Side-chain preferences of a nanobody against a DUF4242 domain protein

The surface covered by the binder lay on a DUF4242 domain-containing protein from Ramlibacter algicola, and was formed mainly by two loop regions and an adjoining helix. It offered the rings of proline, histidine and tryptophan, an acidic aspartate, and the exposed backbone of a glycine. The binder was a nanobody that met this surface with its three CDR loops and part of its framework. Every structure and binding outcome described here was computed, and none was measured.

Target sequence: MPRFVIERDIPHLGQWTPTDLQAASRTSCGVLQAMGPQVQWVHSYVTGDKMYCVYQAADEELVREHARRGGFPANAVNRILSVIDPTTAETQPA

Starting nanobody: QVQLQESGGGLVQAGGSLRLSCAASGNTISNLIMGWYRQAPGKEREFVAAILPLGSTYYADSVKGRFTISRDNAKNTVYLQMNSLKPEDTAVYYCASFSGDYWGQGTQVTVSS

Here is the predicted structure of the unmutated complex.
């Protein structure tokens, strides 16, 4: 199933309380439960004014529909083609 | 499906107060993150304030302590109380949902010295 990175512009996100983040997470999970298994939340990175979310979904439209139902921005949605890390430097002979 | 209409703008002297209203129609906004944004002539639109469904509020540094966002779910309306107004607060003020799906037409606030 394809994975996507979503950028969400959220002013003052880094100042949101744990209670506010919990409430937003519960809204997201409720929408996901209603939409079924073709869209799944993997995790999100909370920064000062932007959230980066990783989702698995059958297509990009499901990611955008989740955002619409949850009331969250989806300022950019990009399909993840591959993931690299330090071990990538060591998987091929020189 | 949601329509937003701002009102309450006008001309006011520095140090004065105004209360902006954002009436929603077409559907309820009680479960939405709602915000106020403003745009001065020749400048980019900037964030002013947000109110979350559970009542938490967040403000731009330039307005913190002077502006208060609130909502009245029975009236399907969001408010911005603006106190201690300064000439630099002069702008068109917009009410919007946080997702960016719903925006009002804007209301002009002009603060004279």
């Amino acid at each position: 199933m394809p994975r996507f990175v979503i950028e969400r512009d959220i002013p003052h996100l880094g100042q949101w309380t744990p209670t506010d983040l919990q409430a937003a997470s519960r809204t997201s999970c409720g929408v996901l439960q209603a939409m079924g298994p073709q869209v799944q939340w993997v995790h999100s990175y909370v920064t000062g004014d932007k959230m980066y979310c990783v989702y698995q979904a059958a297509d990009e439209e499901l990611v955008r529909e989740h955002a619409r139902r949850g009331g969250f921005p989806a300022n950019a949605v990009n399909r993840i083609l591959s993931v690299i890390d330090p071990t990538t430097a060591e998987t091929q002979p020189a | 499906q949601v329509q937003l209409q701002e009102s309450g703008g006008g001309l006011v002297q520095a140090g004065g107060s105004l209360r902006l209203s954002c009436a929603a129609s077409g559907n309820t906004i009680s479960n939405l993150i709602m915000g106020w944004y403003r745009q001065a002539p020749g400048k980019e639109r900037e964030f002013v304030a947000a109110i979350l469904p559970l009542g938490s509020t967040y403000y731009a540094d330039s307005v913190k302590g002077r502006f208060t966002i609130s909502r009245d779910n029975a009236k399907n309306t969001v408010y911005l109380q603006m106190n201690s107004l300064k000439p630099e607060d002069t702008a068109v003020y917009y009410c919007a949902s946080f997702s960016g799906d719903y925006w009002g037409q804007g209301t002009q606030v002009t603060v004279s010295s």

Residues are numbered sequentially along each chain, without an antibody numbering scheme. In the starting model, binder I33 in CDR1 lay against target W16, and framework F47 against target P11 and H12. CDR2 covered target H12, Q15, W16, D20 and A23, with the backbone of binder Y59 hydrogen-bonded to H12. CDR3 reached target I10, P11 and G71. Each variant carried one edit to the current lead, which was initially the starting nanobody.

1. Y58R replaced a CDR2 tyrosine that packed against target H12, Q15 and W16 and hydrogen-bonded to target D20. In the computational screen, this edit was predicted to weaken binding greatly. The variant could not be placed reliably on the target, so its contacts were unknown. Arginine can pair with aspartate, but its flexible chain was probably a poor substitute for the broad, rigid ring.

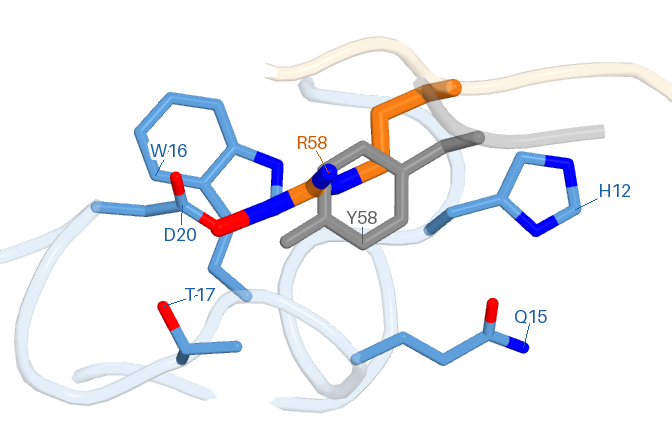
Y58R is shown beside target H12, Q15, W16, T17 and D20, with the old side chain gray, the new one orange and target residues blue. Each close-up shows one of several predicted models, with close polar atoms joined by dashes; the description keeps to bonds found in a majority of the models.

2. L52I rearranged a CDR2 side chain that rested on target W16 and D20. Predicted affinity diminished relative to the current lead. Isoleucine touched the same residues, so the contacts alone did not explain the decline. It branches closer to the backbone than leucine does, and may have fitted the tryptophan less well.

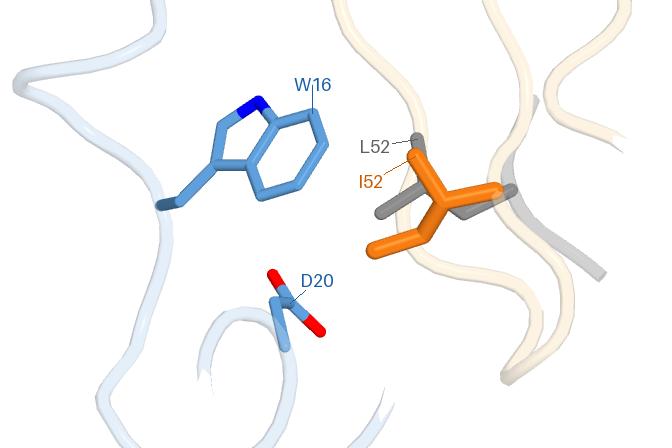
L52I is shown with target W16 and D20.

3. S99L put leucine in place of a small CDR3 serine that lay against target G71. The predicted result was a setback. Leucine reached target R68 and F72 as well as G71, but the wider contact brought no benefit. A larger, wholly nonpolar group may have been ill suited to the exposed backbone of this loop.

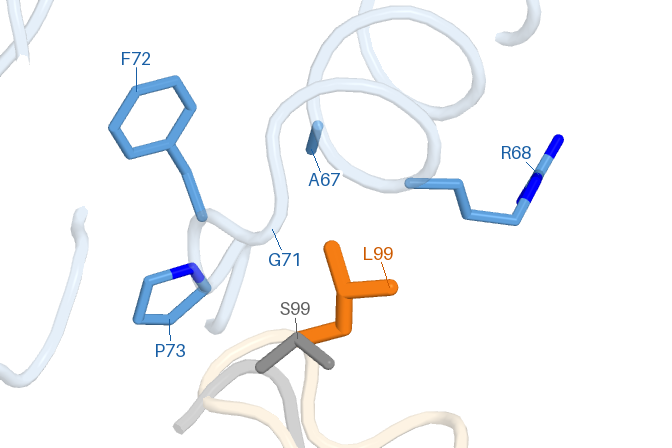
S99L is shown near target R68, G71, F72 and P73.

4. Y58K introduced lysine where the binder's tyrosine had met target H12, Q15 and W16 and bonded to D20. The variant gave a large loss of predicted affinity, and no dependable model of the complex emerged. As with arginine, a positive charge near the aspartate apparently could not compensate for removing the ring.

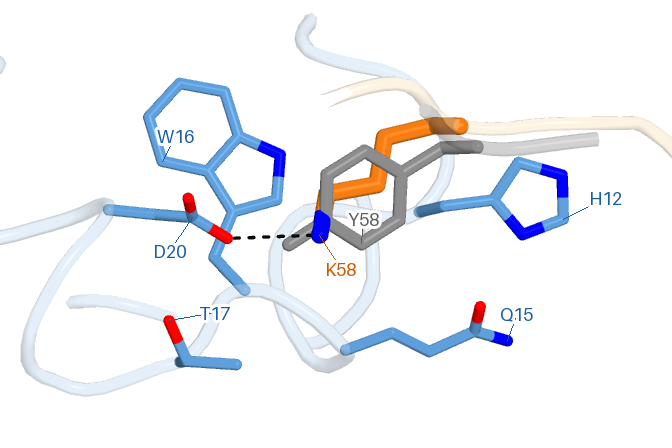
Y58K is shown among target H12, Q15, W16, T17 and D20.

5. L54I altered a CDR2 leucine that touched A23 in the target helix. Benchmarked against the current lead, the variant ranked higher for predicted binding. Isoleucine kept the A23 contact and added target T19, suggesting that its branching fitted the helix surface more closely. The same exchange had been unfavorable at position 52, which pointed to local shape as the deciding factor. L54I was carried forward.

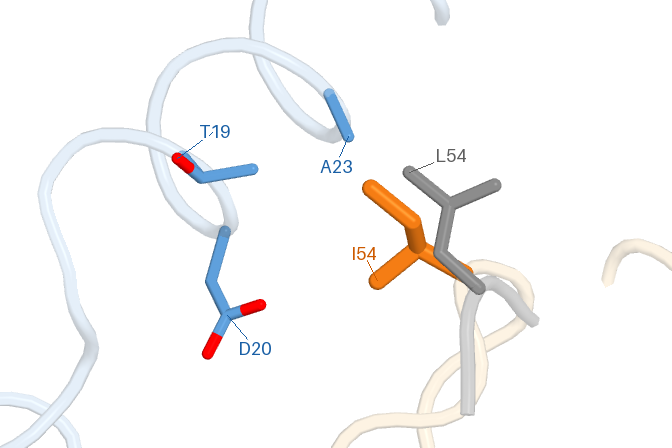
L54I is shown against target T19, D20 and A23.

6. Y58I removed the tyrosine that, in the new lead, packed on target H12, Q15 and W16 and hydrogen-bonded to both D20 and the T17 backbone. Set against that lead, the variant was predicted to be far inferior. Its binding arrangement was too uncertain to interpret. Isoleucine is shorter than tyrosine and has no hydroxyl, so it probably sacrificed both packing and hydrogen bonding.

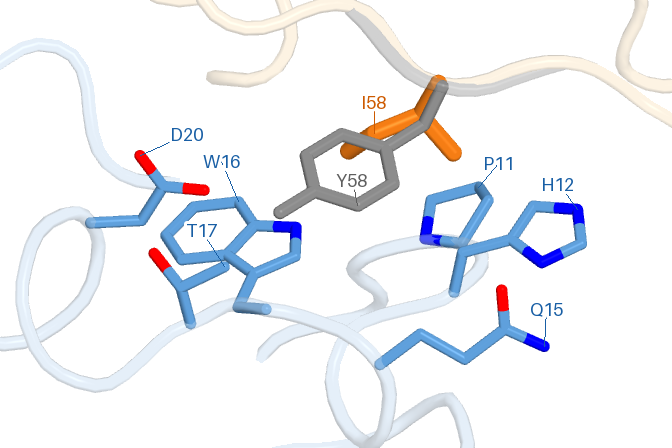
The Y58I variant is laid onto the earlier design's pose, near target H12, Q15, W16, T17 and D20.

7. Y58F deleted only the hydroxyl of the binder's tyrosine, the group that bonded to target D20 and the T17 backbone. The screen predicted weaker binding, although the drop was smaller than with isoleucine. Phenylalanine still lay against target H12, Q15 and W16, but both hydrogen bonds were gone. The comparison suggested that the ring maintained the fit and the hydroxyl made a contribution of its own.

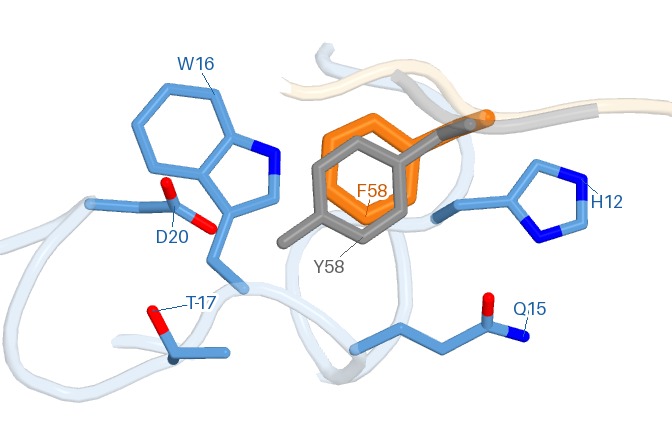
Y58F is shown with target H12, Q15, W16, T17 and D20.

8. S99T added a methyl group to the CDR3 serine beside target G71. Predicted affinity remained about that of the current lead. Threonine touched target G71 and F72, and binder F98 gained contact with target P73. A small side chain that retained the hydroxyl thus seemed tolerable, but the extra contacts gave no clear advantage and serine was kept.

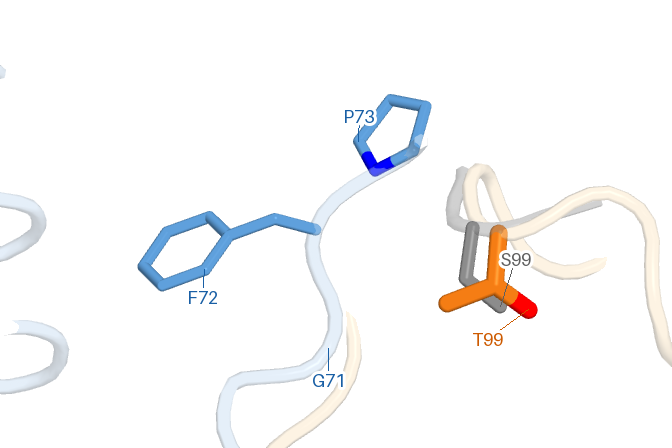
S99T is shown next to target G71, F72 and P73.

9. F98I replaced a CDR3 phenylalanine that packed against target I10 and P11. The prediction was an improvement. Isoleucine kept P11, gave up I10 and touched P73, so that it met a proline from each target loop. A compact aliphatic group may have settled between those rings more easily than phenylalanine. F98I joined L54I in the current lead, where binder S99 now touched target F72 as well as G71.

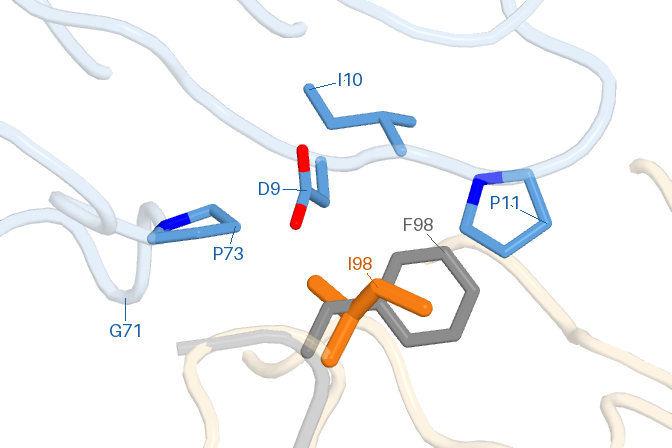
F98I is shown with target I10, P11, G71 and P73.

10. S99D placed a negative charge where the binder's serine met target G71 and F72. The variant showed a loss of predicted affinity. Aspartate kept both contacts and added target P73, but formed no salt bridge with the nearby target R68. The cost of partly burying an unpaired carboxylate may have outweighed the added packing.

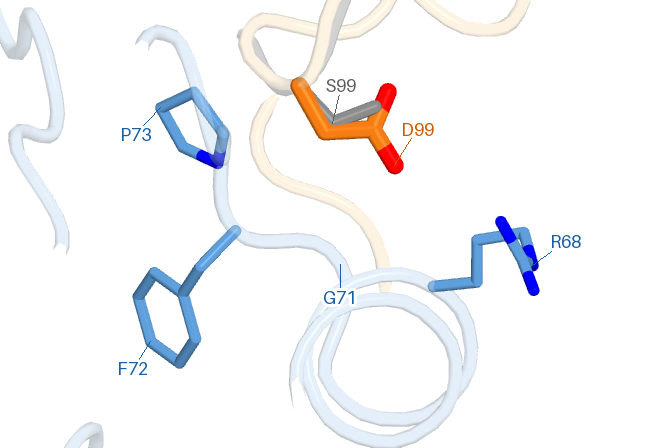
S99D is shown near target R68, G71, F72 and P73.

11. Y58R was next made in the lead carrying L54I and F98I, whose tyrosine packed on target H12, Q15 and W16 and bonded to D20. The variant ranked far below that lead for predicted binding. This time the complex could be interpreted: arginine touched the same residues, hydrogen-bonded to the Q15 backbone and formed a salt bridge with D20. These plausible contacts did not account for the result, although arginine may have paid more than tyrosine to shed water and lose flexibility.

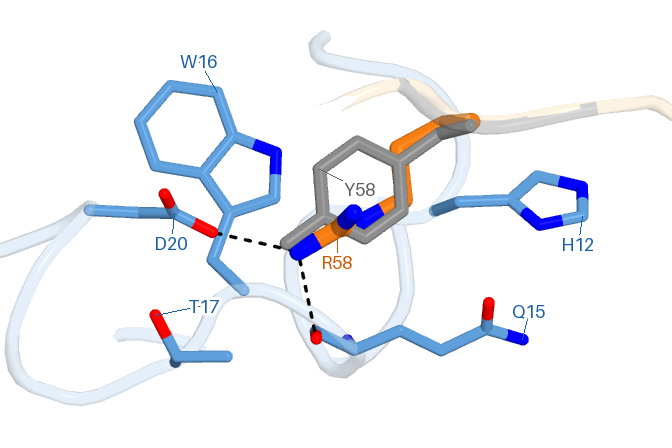
Y58R is shown beside target H12, Q15, W16, T17 and D20.

12. Y58G removed the binder side chain that spanned target H12, Q15, W16 and D20. Compared with the current lead, its modelled binding was greatly inferior, and its position on the target remained unresolved. Glycine could supply neither packing nor a hydroxyl, and may also have loosened the CDR2 backbone.

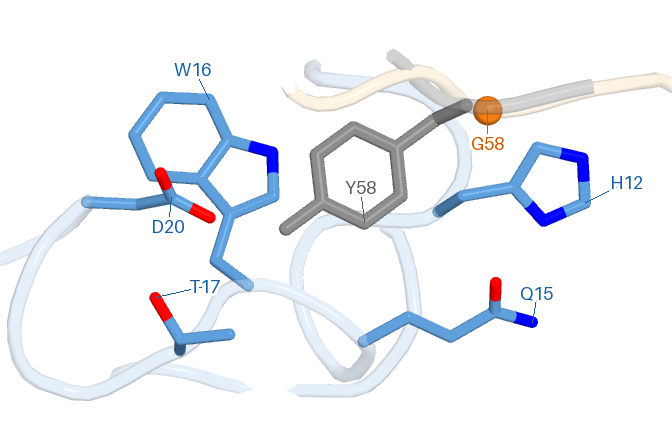
Y58G is shown with target H12, Q15, W16, T17 and D20.

13. S56R replaced a CDR2 serine that hydrogen-bonded to target D20. The edit was predicted to weaken binding severely. Arginine packed against D20 and formed a salt bridge with it, while binder I54 lost its contact with target A23. The long side chain may have shifted CDR2 away from the helix, at a cost that the charge pair did not repay.

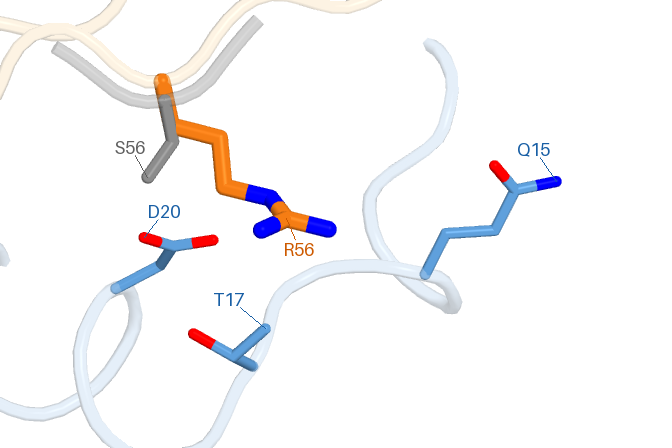
S56R is shown near target Q15, T17 and D20.

14. S99F introduced an aromatic ring at the binder serine that adjoined target G71 and F72. Predicted affinity fell far below that of the current lead, and the modelling produced no trustworthy complex. Together with the leucine variant, this suggested that a bulky hydrophobic group was difficult to accommodate against this loop.

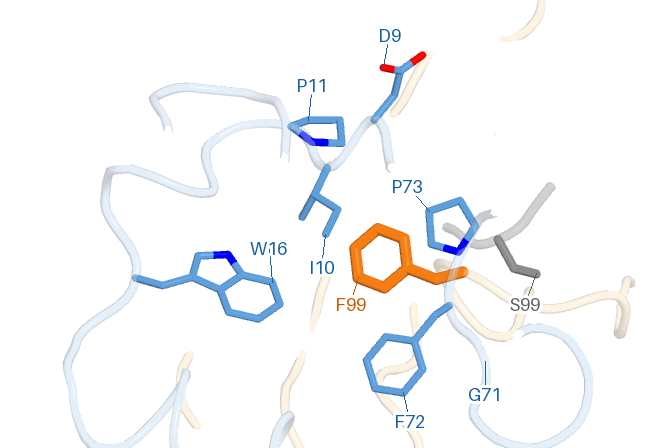
S99F is shown among target P11, W16, G71, F72 and P73.

15. S99V gave the same CDR3 position, against target G71 and F72, a small, branched, nonpolar side chain. The predicted outcome was a major setback. Valine retained both contacts, which left the size of the loss unexplained. It resembles the tolerated threonine in shape but lacks the hydroxyl, so polarity may have mattered alongside size. That inference was tentative, because threonine had been tested before F98I was adopted.

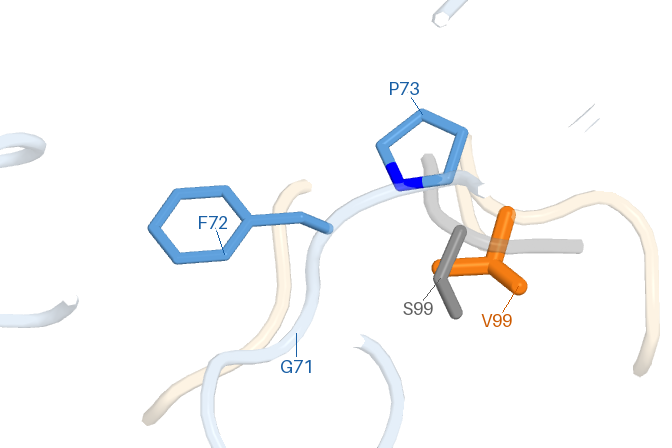
S99V is shown next to target G71, F72 and P73.

16. L52A shortened the CDR2 leucine that lay on target W16 and D20. The variant suffered a large loss of predicted affinity, and could not be positioned with any certainty. A methyl group presumably left much of the tryptophan uncovered. Taken with the milder decline for isoleucine, this implied that both the volume and the shape of leucine were useful.

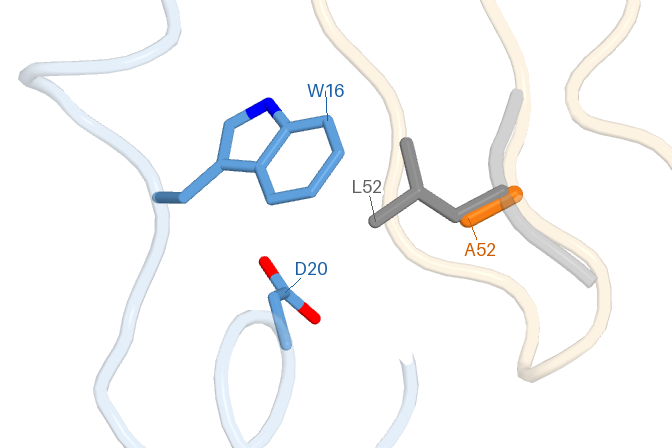
The L52A variant is laid onto the earlier design's pose, beside target W16 and D20.

17. Y58L substituted leucine for the tyrosine that packed on target H12, Q15 and W16 and bonded to D20. It ranked below the current lead for predicted binding, though not drastically. Leucine preserved the packing partners but lost the hydrogen bond, and binder S99 gained contact with target P73. An aromatic ring was therefore not essential to the modelled arrangement. Leucine, branching farther from the backbone, may have mimicked the ring better than isoleucine had.

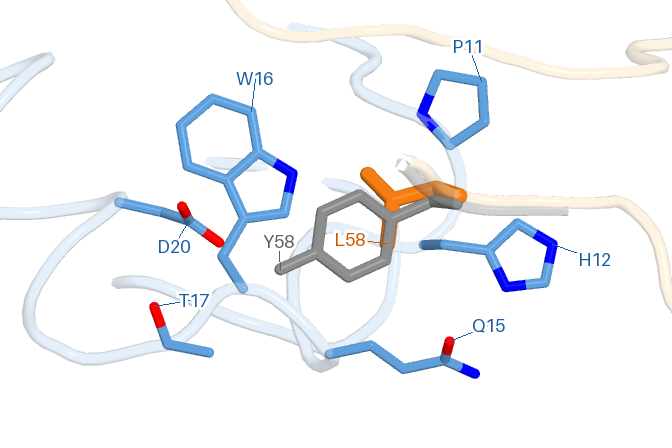
Y58L is shown with target H12, Q15, W16, T17 and D20.

18. I33E put glutamate in place of the CDR1 isoleucine that touched target W16. Set against the current lead, its predicted binding was inferior. Glutamate still met W16, and binder S99 picked up target P73. The likely penalty was a charged group with no partner, sitting where a hydrocarbon had covered the tryptophan.

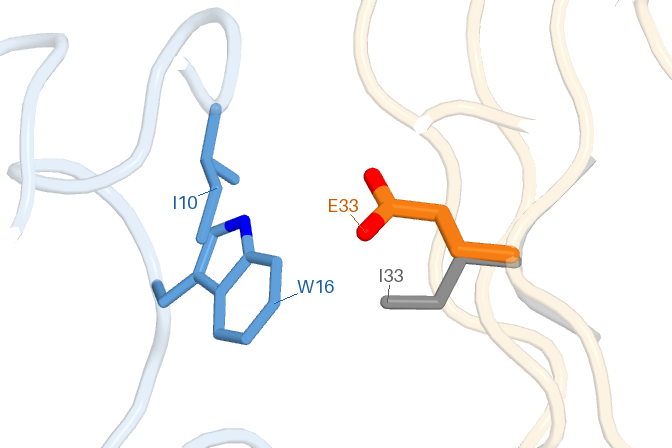
I33E is shown near target I10 and W16.

The best design overall was the starting nanobody with L54I and F98I. It ranked far above the start for predicted binding, and its interface was modelled with confidence. Binder I54 lay against target T19, D20 and A23, and binder I98 against target P11 and P73.

Final nanobody: QVQLQESGGGLVQAGGSLRLSCAASGNTISNLIMGWYRQAPGKEREFVAAILPIGSTYYADSVKGRFTISRDNAKNTVYLQMNSLKPEDTAVYYCASISGDYWGQGTQVTVSS

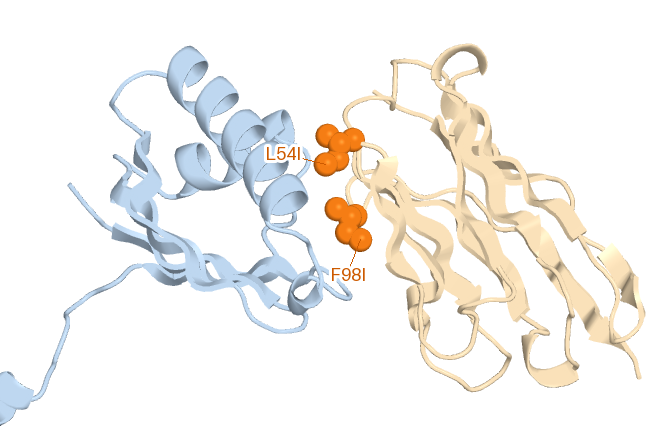
The whole final complex is shown with the target pale blue, the binder pale orange and the side chains that differ from the start as orange spheres.

The predictions favored a binder that covered target W16 with nonpolar side chains and met target D20 with neutral hydroxyls. Binder Y58 served both purposes, and every replacement tried was predicted to bind less well, with phenylalanine and leucine costing least. Leucine was preferred at binder position 52, isoleucine over glutamate at 33, and serine over arginine at 56. Isoleucine was also favored at 54, against the target helix, and at 98, against the two prolines. Position 99 suited a small, neutral, hydroxyl-bearing residue, either serine or, in the one background tested, threonine. Binder F47 and Y59 contributed contacts around target P11 and H12, but were never varied.

The predictions argued against positive charges at binder positions 56 and 58, even where a salt bridge to target D20 formed, and against acidic residues at 33 and 99. They also disfavored truncating 52 or 58 and placing hydrophobic residues at 99. Additional contacts alone were a poor guide, and both predicted gains came from modest changes in the shape of side chains that were already hydrophobic.